The target is an SHSP domain-containing protein from the PVC group.

Target sequence: MSEEKFLVPVAVLSEKPDAYELKVELPGIGKDEAELHVEGKTLTLKTHSKYQNPAGFRPVATEFERANYAMSADLPELADLTTLSAKLANGILTVEVKKRPETQAKKIDIQ

Starting minibinder sequence: QLLPNGKGYTIKEAKKALKKLIKSDDVSEETKKYARKKIKKIDKYAKKYGYDKKSPDYIVKFFPNGPGRFEIMIFERIPQ

Computed backbone of the complex, before any changes:
């Protein structure tokens, strides 16, 4: 039985005035090697890199483990999922989602 | 992007590429500070393990991990 292991990547969620931003560190992962899905408010990331060490060489000093990554995160309730966007550049996946307009309070007259 | 890998760098070539980055007018001071840190790390590994920095039997690859940031891996040729 084969079991593929995944590392949990470093991720930081930040709040902007009109948006949320999630930055995920995926060193060594190209944009065609990551899959990002959302269901409900849950964002799911999984990578499928088939990176191979250089032919005839073995690693002898490394700063990081070359791996695939998986994680799930719940987006904030105010996130408007129709505005989700994602970009993978320089080994960083950046996911941005706009906030929904807050519902304004309405005065209800008592009769 | 900053440090394209190709087939990899010898240890000497990797350090030369990082030193060129440090001298560049087009590179932020933060990136230069990061590059200096990586030179020290390469030197530490080469000294600790006795790597021949000119030998094609040792190669360095860079992996981007943020704007102006990268991680390194050093590889050794498997003996025949």
């Amino acid at each position: 039985m084969s079991e593929e292991k995944f590392l949990v990547p470093v991720a930081v969620l930040s709040e902007k005035p009109d948006a949320y931003e999630l930055k995920v560190e995926l060193p060594g992962i190209g944009k065609d090697e990551a899959e990002l899905h959302v269901e409900g408010k849950t964002l799911t990331l999984k990578t499928h890199s088939k990176y191979q060490n250089p032919a005839g060489f073995r690693p002898v000093a490394t700063e990081f483990e070359r791996a695939n990554y998986a994680m799930s995160a719940d987006l904030p309730e105010l996130a408007d999922l129709t505005t989700l966007s994602a970009k993978l550049a320089n080994g960083i996946l950046t996911v941005e989602v706009k906030k929904r307009p807050e519902t304004q309070a309405k005065k209800i007259d008592i009769q | 992007q900053l440090l394209p890998n190709g087939k990899g760098y010898t240890i000497k070539e990797a350090k030369k590429a990082l030193k060129k980055l440090i001298k560049s007018d087009d590179v932020s001071e933060e990136t230069k500070k990061y590059a200096r840190k990586k030179i020290k790390k390469i030197d530490k590994y080469a000294k600790k393990y006795g790597y021949d920095k000119k030998s094609p039997d040792y190669i360095v690859k860079f992996f981007p991990n943020g704007p102006g940031r990268f991680e390194i891996m050093i590889f050794e040729r498997i003996p025949q």

All structures and binding effects described here are computed, and none is measured.

## Variant 1: positions 41 and 70

Mutating the binder's lysine 41 to serine and phenylalanine 70 to isoleucine is predicted to be helpful, and this variant becomes the parent for further mutations. Position 41 gives up its salt bridge to target Glu63, while binder Arg69 gains one to target Glu25. Other contacts with Glu63 also disappear, so the interface does not clearly explain the gain.

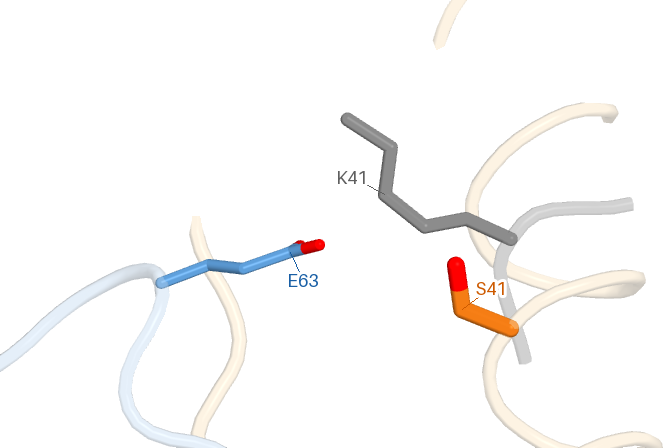
Lysine 41 to serine beside target Glu63, with the old side chain gray, the new one orange and the target blue. Only one of the repeated predictions is pictured each time, with dashes for its possible hydrogen bonds; the text counts only contacts that most of the models share.

## Variant 2: positions 1, 37, 56 and 73

Glutamine 1 to glycine, lysine 37 to aspartate, proline 56 to aspartate and methionine 73 to lysine together score far below the parent, with no reliable complex. Of these binder residues, only Met73 has substantial contacts in the parent, against target Phe64 and Arg66. A positive charge may sit poorly between that ring and an arginine.

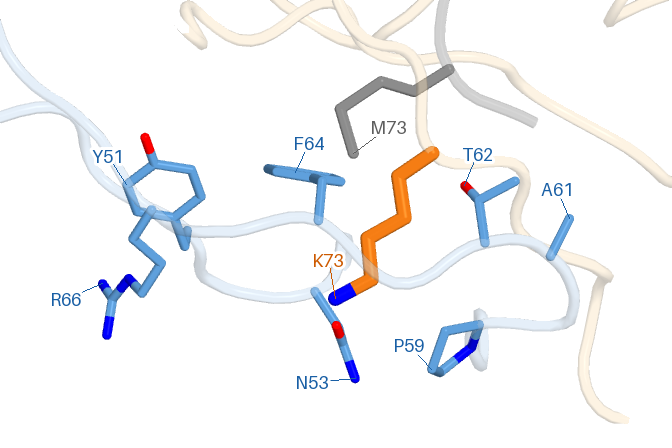
Methionine 73 to lysine, with target Thr62, Phe64 and Arg66.

## Variant 3: positions 50, 61 and 71

Changing glycine 50 to asparagine, lysine 61 to leucine and glutamate 71 to leucine is predicted to be harmless, but brings no gain and is not kept. Binder Leu71 reaches target Pro27 and Glu63 as well as Phe64, while position 61 trades target Pro54 for Tyr51. Position 50 stays off the interface.

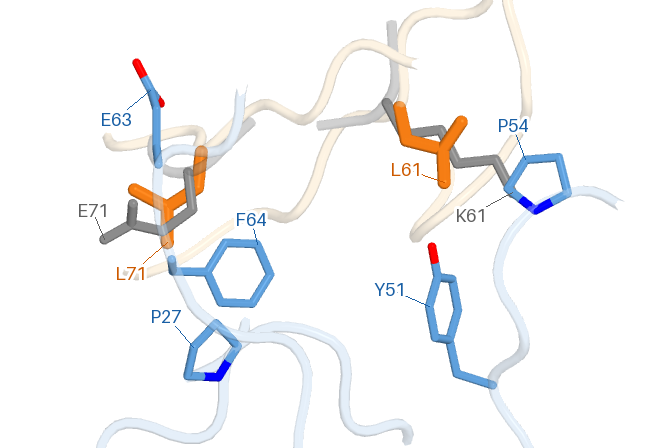
Glutamate 71 to leucine and lysine 61 to leucine, with target Pro27, Tyr51, Pro54 and Phe64.

## Variant 4: positions 14, 69, 74 and 75

Alanine 14 to phenylalanine, arginine 69 to phenylalanine, isoleucine 74 to leucine and phenylalanine 75 to tryptophan are predicted to weaken binding greatly. The binder can no longer be placed with confidence. Its Arg69 salt bridge to target Glu25 cannot survive, and tryptophan may crowd the site between target Asn53 and Pro59, but the effects cannot be separated.

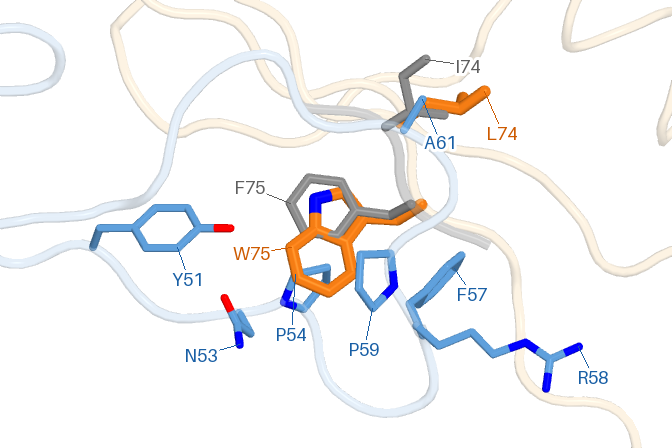
Phenylalanine 75 to tryptophan and isoleucine 74 to leucine, with target Pro54, Phe57 and Ala61.

## Variant 5: positions 57, 76 and 77

With aspartate 57 to lysine, glutamate 76 to proline and arginine 77 to glutamine, the design scores far below the parent and has no dependable binding mode. The parent's Glu76 holds target Arg58 by both backbone pairing and a salt bridge. Proline has neither an amide hydrogen nor a charge, making it the likeliest cause.

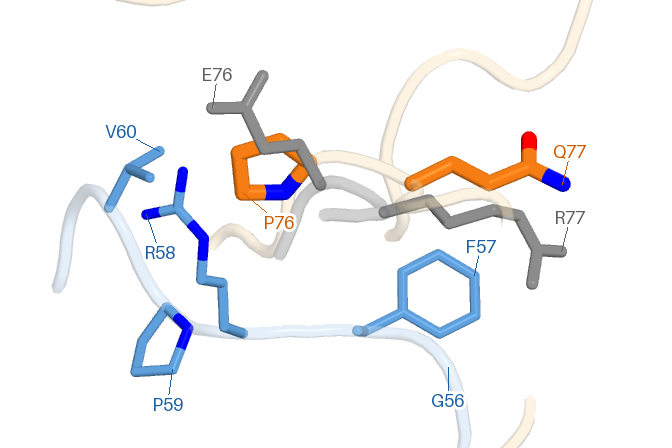
Glutamate 76 to proline and arginine 77 to glutamine, with target Phe57, Arg58 and Val60.

## Variant 6: positions 73 and 75

Pairing methionine 73 to proline with phenylalanine 75 to tryptophan is predicted to be very harmful, leaving the complex uncertain. Both lie in the binder's second strand, which pairs with a target strand. Proline probably distorts that backbone while removing the methionine's reach to target Phe64, though the tryptophan may contribute.

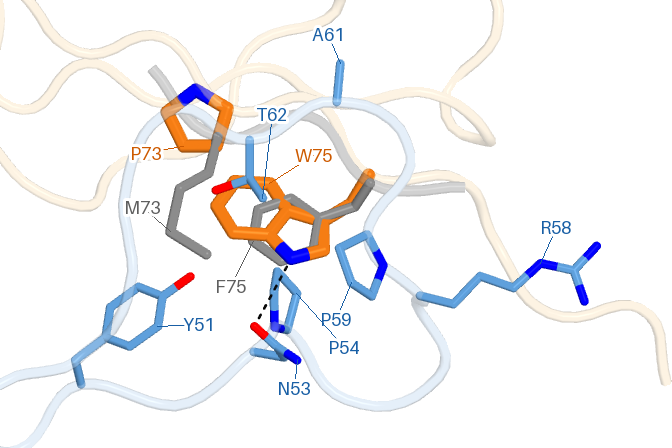
Phenylalanine 75 to tryptophan and methionine 73 to proline, with target Pro54, Pro59 and Thr62.

## Variant 7: positions 65, 75 and 76

Asparagine 65 to aspartate, phenylalanine 75 to tryptophan and glutamate 76 to leucine score far below the parent, without a convincing docked structure. Charge may matter as much as ring size here. The parent's Asn65 hydrogen-bonds to target Glu25, which should repel an aspartate, and leucine cannot keep the salt bridge to target Arg58.

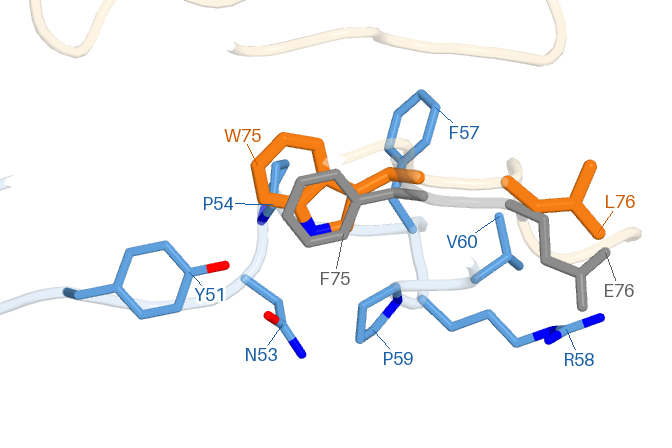
Phenylalanine 75 to tryptophan and glutamate 76 to leucine, with target Phe57, Arg58 and Val60.

## Variant 8: positions 61, 70 and 71

Lysine 61 to leucine, isoleucine 70 to phenylalanine and glutamate 71 to leucine are predicted to strengthen binding, and all carry forward. Binder Leu61 touches target Tyr51 as well as Pro54, and binder Leu71 extends from target Phe64 to Pro27 and Glu63. Binder Ile72 regains backbone pairing with target Glu63, although the salt bridge to target Glu25 goes.

Variant 3 has both leucines without a gain, so the difference lies in restoring Phe70 or retaining Gly50 in the binder. Phe70 only grazes the target, leaving the reason unclear.

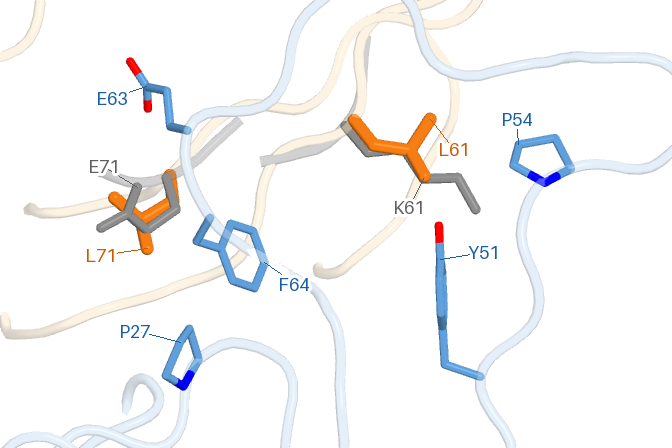
Glutamate 71 to leucine and lysine 61 to leucine, with target Pro27, Tyr51, Pro54 and Phe64.

## Variant 9: positions 59 and 65

Mutating isoleucine 59 to threonine and asparagine 65 to glutamate is predicted to be harmful. In the binder's first strand, the smaller Thr59 keeps target Phe57 but loses Pro54. Binder Glu65 preserves the backbone bond to target Asn90, yet its charge lies close to target Glu25 and is probably repelled.

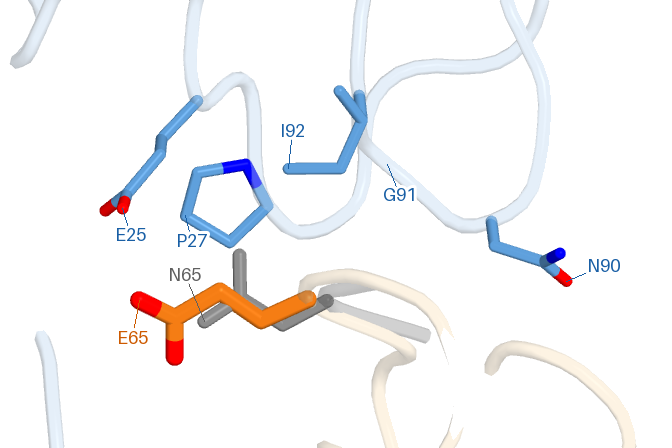
Asparagine 65 to glutamate, with target Glu25, Pro27 and Asn90.

## Variant 10: positions 66, 75 and 76

Glycine 66 to aspartate, phenylalanine 75 to leucine and glutamate 76 to proline score far below the parent, and no trustworthy complex emerges. The parent's Gly66 and Glu76 make backbone bonds to target Asn90 and Arg58, respectively. Anchors on both binder strands may therefore be disturbed just as the ring at position 75 is removed.

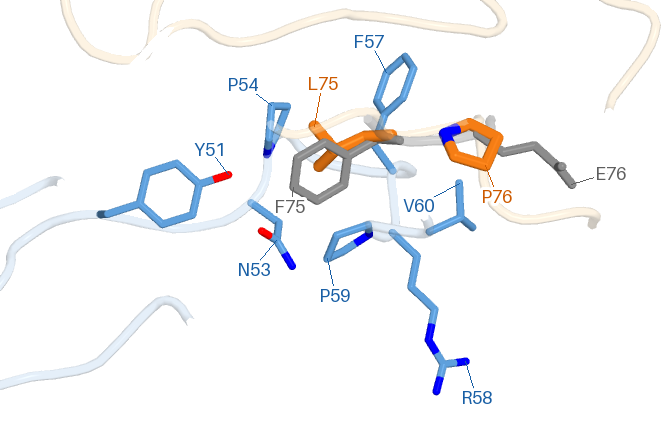
Phenylalanine 75 to leucine and glutamate 76 to proline, with target Pro54, Phe57 and Arg58.

## Variant 11: positions 64, 71 and 73

Proline 64 to asparagine, leucine 71 to asparagine and methionine 73 to lysine are predicted to weaken binding sharply. Binder Asn71 loses target Pro27 and Glu63, while positions 64 and 73 keep their partners. Target Phe64 now meets an amide and a lysine, which probably shield its ring less favorably than nonpolar side chains.

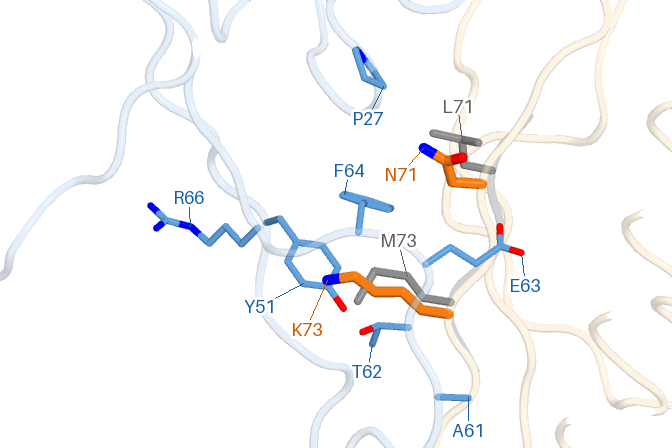
Methionine 73 to lysine and leucine 71 to asparagine, with target Pro27, Thr62 and Phe64.

## Variant 12: positions 59, 63 and 78

The combination of isoleucine 59 to leucine, phenylalanine 63 to histidine and isoleucine 78 to phenylalanine scores below the parent. Contacts at positions 59 and 78 persist. Binder Phe63 spans target Gly28, Tyr51, Phe64 and Arg66, whereas the smaller, more polar histidine reaches only Phe64, a plausible source of the loss.

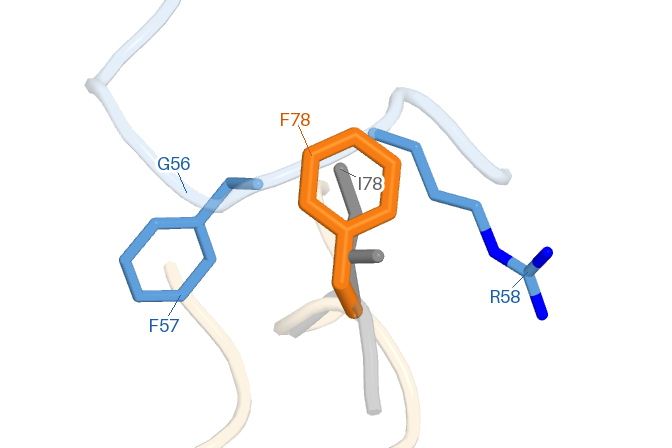
Isoleucine 78 to phenylalanine, with target Gly56, Phe57 and Arg58.

## Variant 13: positions 63 and 71

Changing phenylalanine 63 to glutamine and leucine 71 to asparagine is predicted to be very harmful. Position 63 retains only target Phe64, position 71 loses target Pro27, and binder Leu61 slips off target Tyr51. These side chains appear to form a hydrophobic cluster that amides cannot sustain.

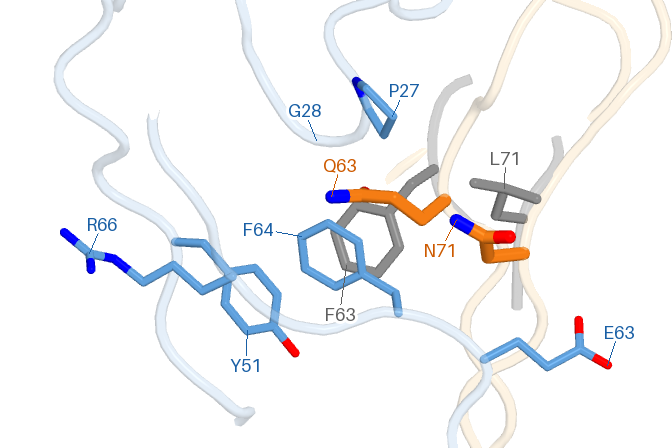
Phenylalanine 63 to glutamine and leucine 71 to asparagine, with target Pro27, Tyr51 and Phe64.

## Variant 14: positions 63 and 72

Phenylalanine 63 to aspartate with isoleucine 72 to asparagine scores far below the parent, and the binder's placement becomes unreliable. Aspartate would put a charge against target Tyr51 and Phe64, where shedding water is probably costly. Replacing binder Ile72 may also unsettle its packing and backbone pairing with target Glu63.

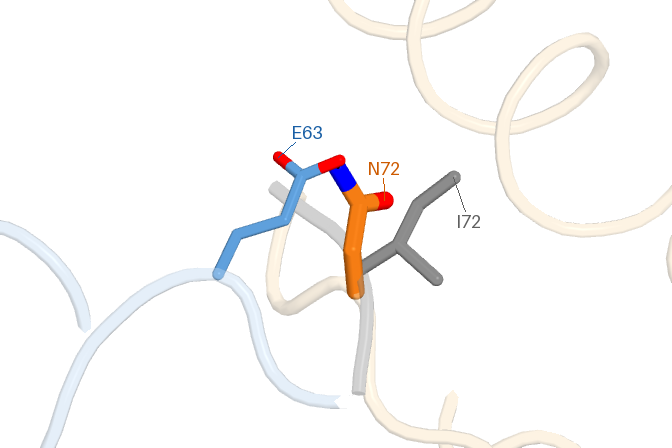
Isoleucine 72 to asparagine, with target Glu63.

## Variant 15: positions 63, 65 and 75

Phenylalanine 63 to alanine, asparagine 65 to arginine and phenylalanine 75 to tryptophan are predicted to weaken binding greatly. Binder Arg65 gains a salt bridge to target Glu25, and Trp75 keeps the phenylalanine's partners, so the larger ring can fit. Binder Ala63 picks up target Pro27 but loses Gly28, Tyr51 and Arg66, which may outweigh the new charge pair.

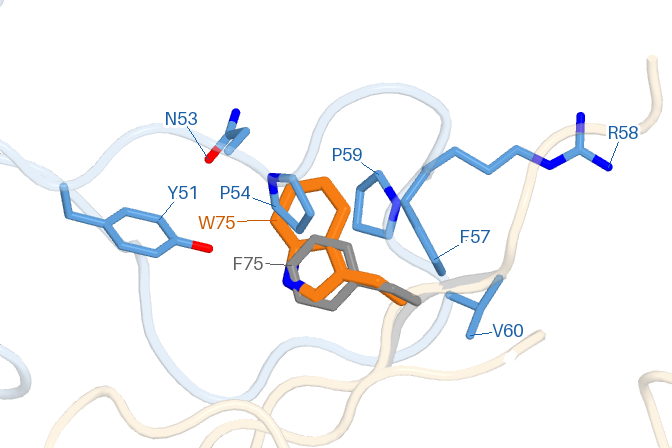
Phenylalanine 75 to tryptophan, with target Asn53, Pro54, Phe57 and Pro59.

## Variant 16: positions 2, 57, 59 and 73

Together, leucine 2 to histidine, aspartate 57 to histidine, isoleucine 59 to phenylalanine and methionine 73 to leucine score far below the parent. Positions 59 and 73 hold their contacts, but binder Leu61 loses target Pro54 and binder Asn65 loses target Pro27. The first strand may shift, though these modest changes hardly explain so large a drop.

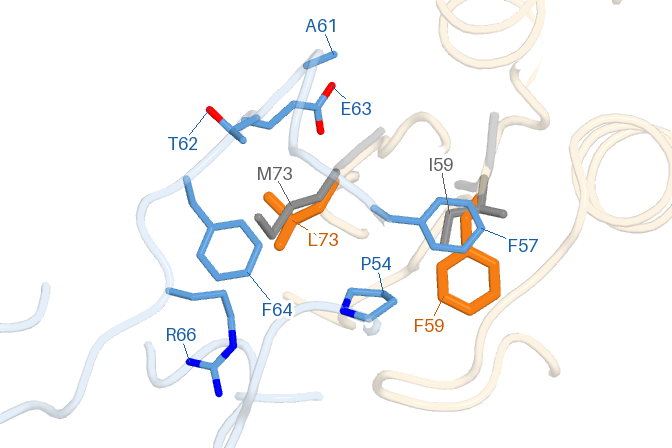
Methionine 73 to leucine and isoleucine 59 to phenylalanine, with target Pro54, Phe57, Thr62 and Phe64.

## Variant 17: positions 8, 41, 50 and 74

Glycine 8 to proline, serine 41 to lysine, glycine 50 to asparagine and isoleucine 74 to phenylalanine score above the parent and are all kept. In the binder's second helix, Lys41 restores the salt bridge to target Glu63. Binder Phe74 keeps backbone bonds to target Val60 and Ala61 but now rests only against Ala61. The loop mutations make no lasting target contact. The salt bridge is a tempting explanation, but variant 1 improves while losing it.

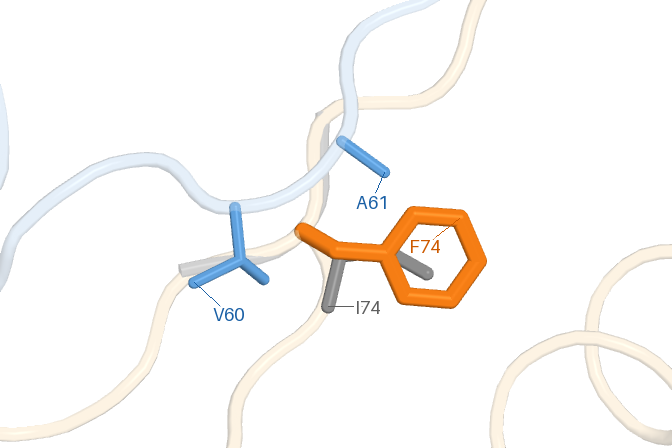
Isoleucine 74 to phenylalanine, with target Val60 and Ala61.

## Variant 18: positions 73 and 75

Methionine 73 to leucine plus phenylalanine 75 to glutamine is predicted to be harmful. Binder Leu73 keeps target Thr62 but loses Phe64, and binder Gln75 hydrogen-bonds to target Asn53 while leaving Pro54. The new polar bond apparently does not repay the lost nonpolar contact.

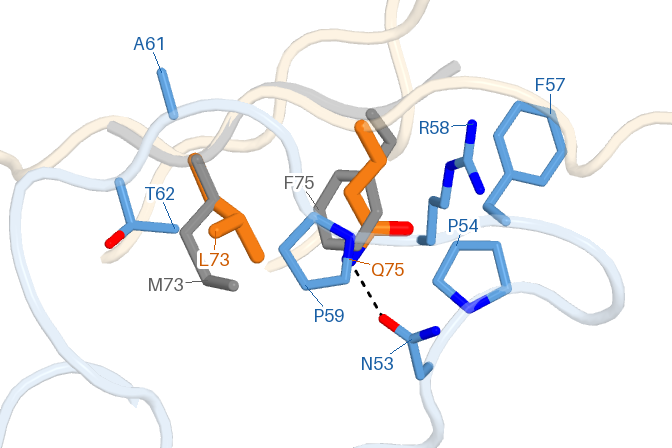
Phenylalanine 75 to glutamine and methionine 73 to leucine, with target Asn53, Pro54 and Thr62.

## Variant 19: positions 41 and 75

Mutating lysine 41 to asparagine and phenylalanine 75 to leucine is predicted to weaken binding. Position 41 loses its salt bridge to target Glu63, and binder Leu75 falls short of target Pro54. Binder Met73 also moves from target Phe64 to Pro59, so both charge and packing may contribute.

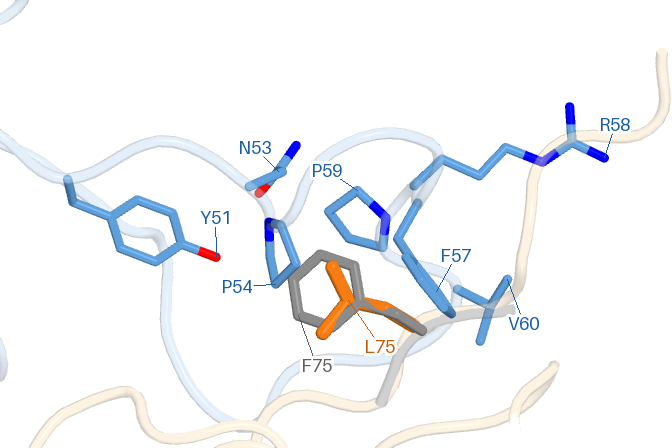
Phenylalanine 75 to leucine, with target Asn53, Pro54, Phe57 and Pro59.

## The final design

Variant 17 is the best overall and scores far above the start. Its net mutations are glycine 8 to proline, glycine 50 to asparagine, lysine 61 to leucine, glutamate 71 to leucine and isoleucine 74 to phenylalanine.

Final sequence: QLLPNGKPYTIKEAKKALKKLIKSDDVSEETKKYARKKIKKIDKYAKKYNYDKKSPDYIVLFFPNGPGRFLIMFFERIPQ

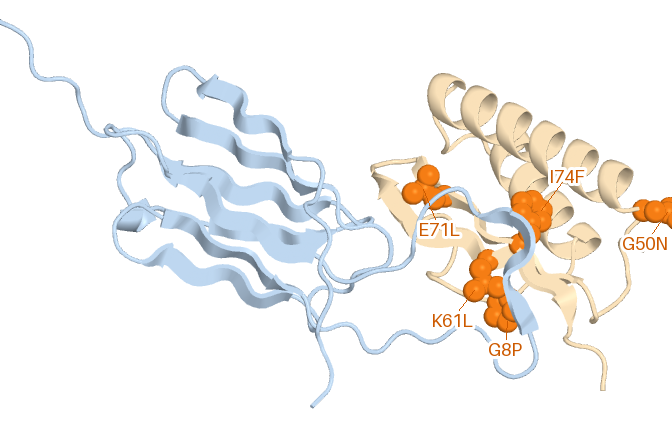
The final complex, with the target pale blue, the binder pale orange and side chains that differ from the start as orange spheres.

## What the predictions favor

The predictions favor a binder strand whose positions 72, 74, 76 and 78 pair with the target backbone from Glu63 to Gly56, with binder Asn65 and Gly66 anchoring at target Asn90. Every variant changes several residues, so individual preferences are inferences.

Nonpolar side chains appear to carry the interface. The binder's Phe63, Leu71 and Met73 gather around target Phe64, and its Ile59, Leu61 and Phe75 cover target Pro54. Shape seems to matter too, since every variant replacing Ile59, Phe63, Met73 or Phe75 scores lower, even with another hydrophobic residue. At the edges, the favored design pairs binder Lys38 and Lys41 with target Glu63, and binder Glu76 with target Arg58.

On the binder, the predictions argue against proline at 73 or 76, an acidic residue at 65, small or polar residues at 63, asparagine at 71, lysine at 73, and trading aromatic packing for a new hydrogen bond or salt bridge.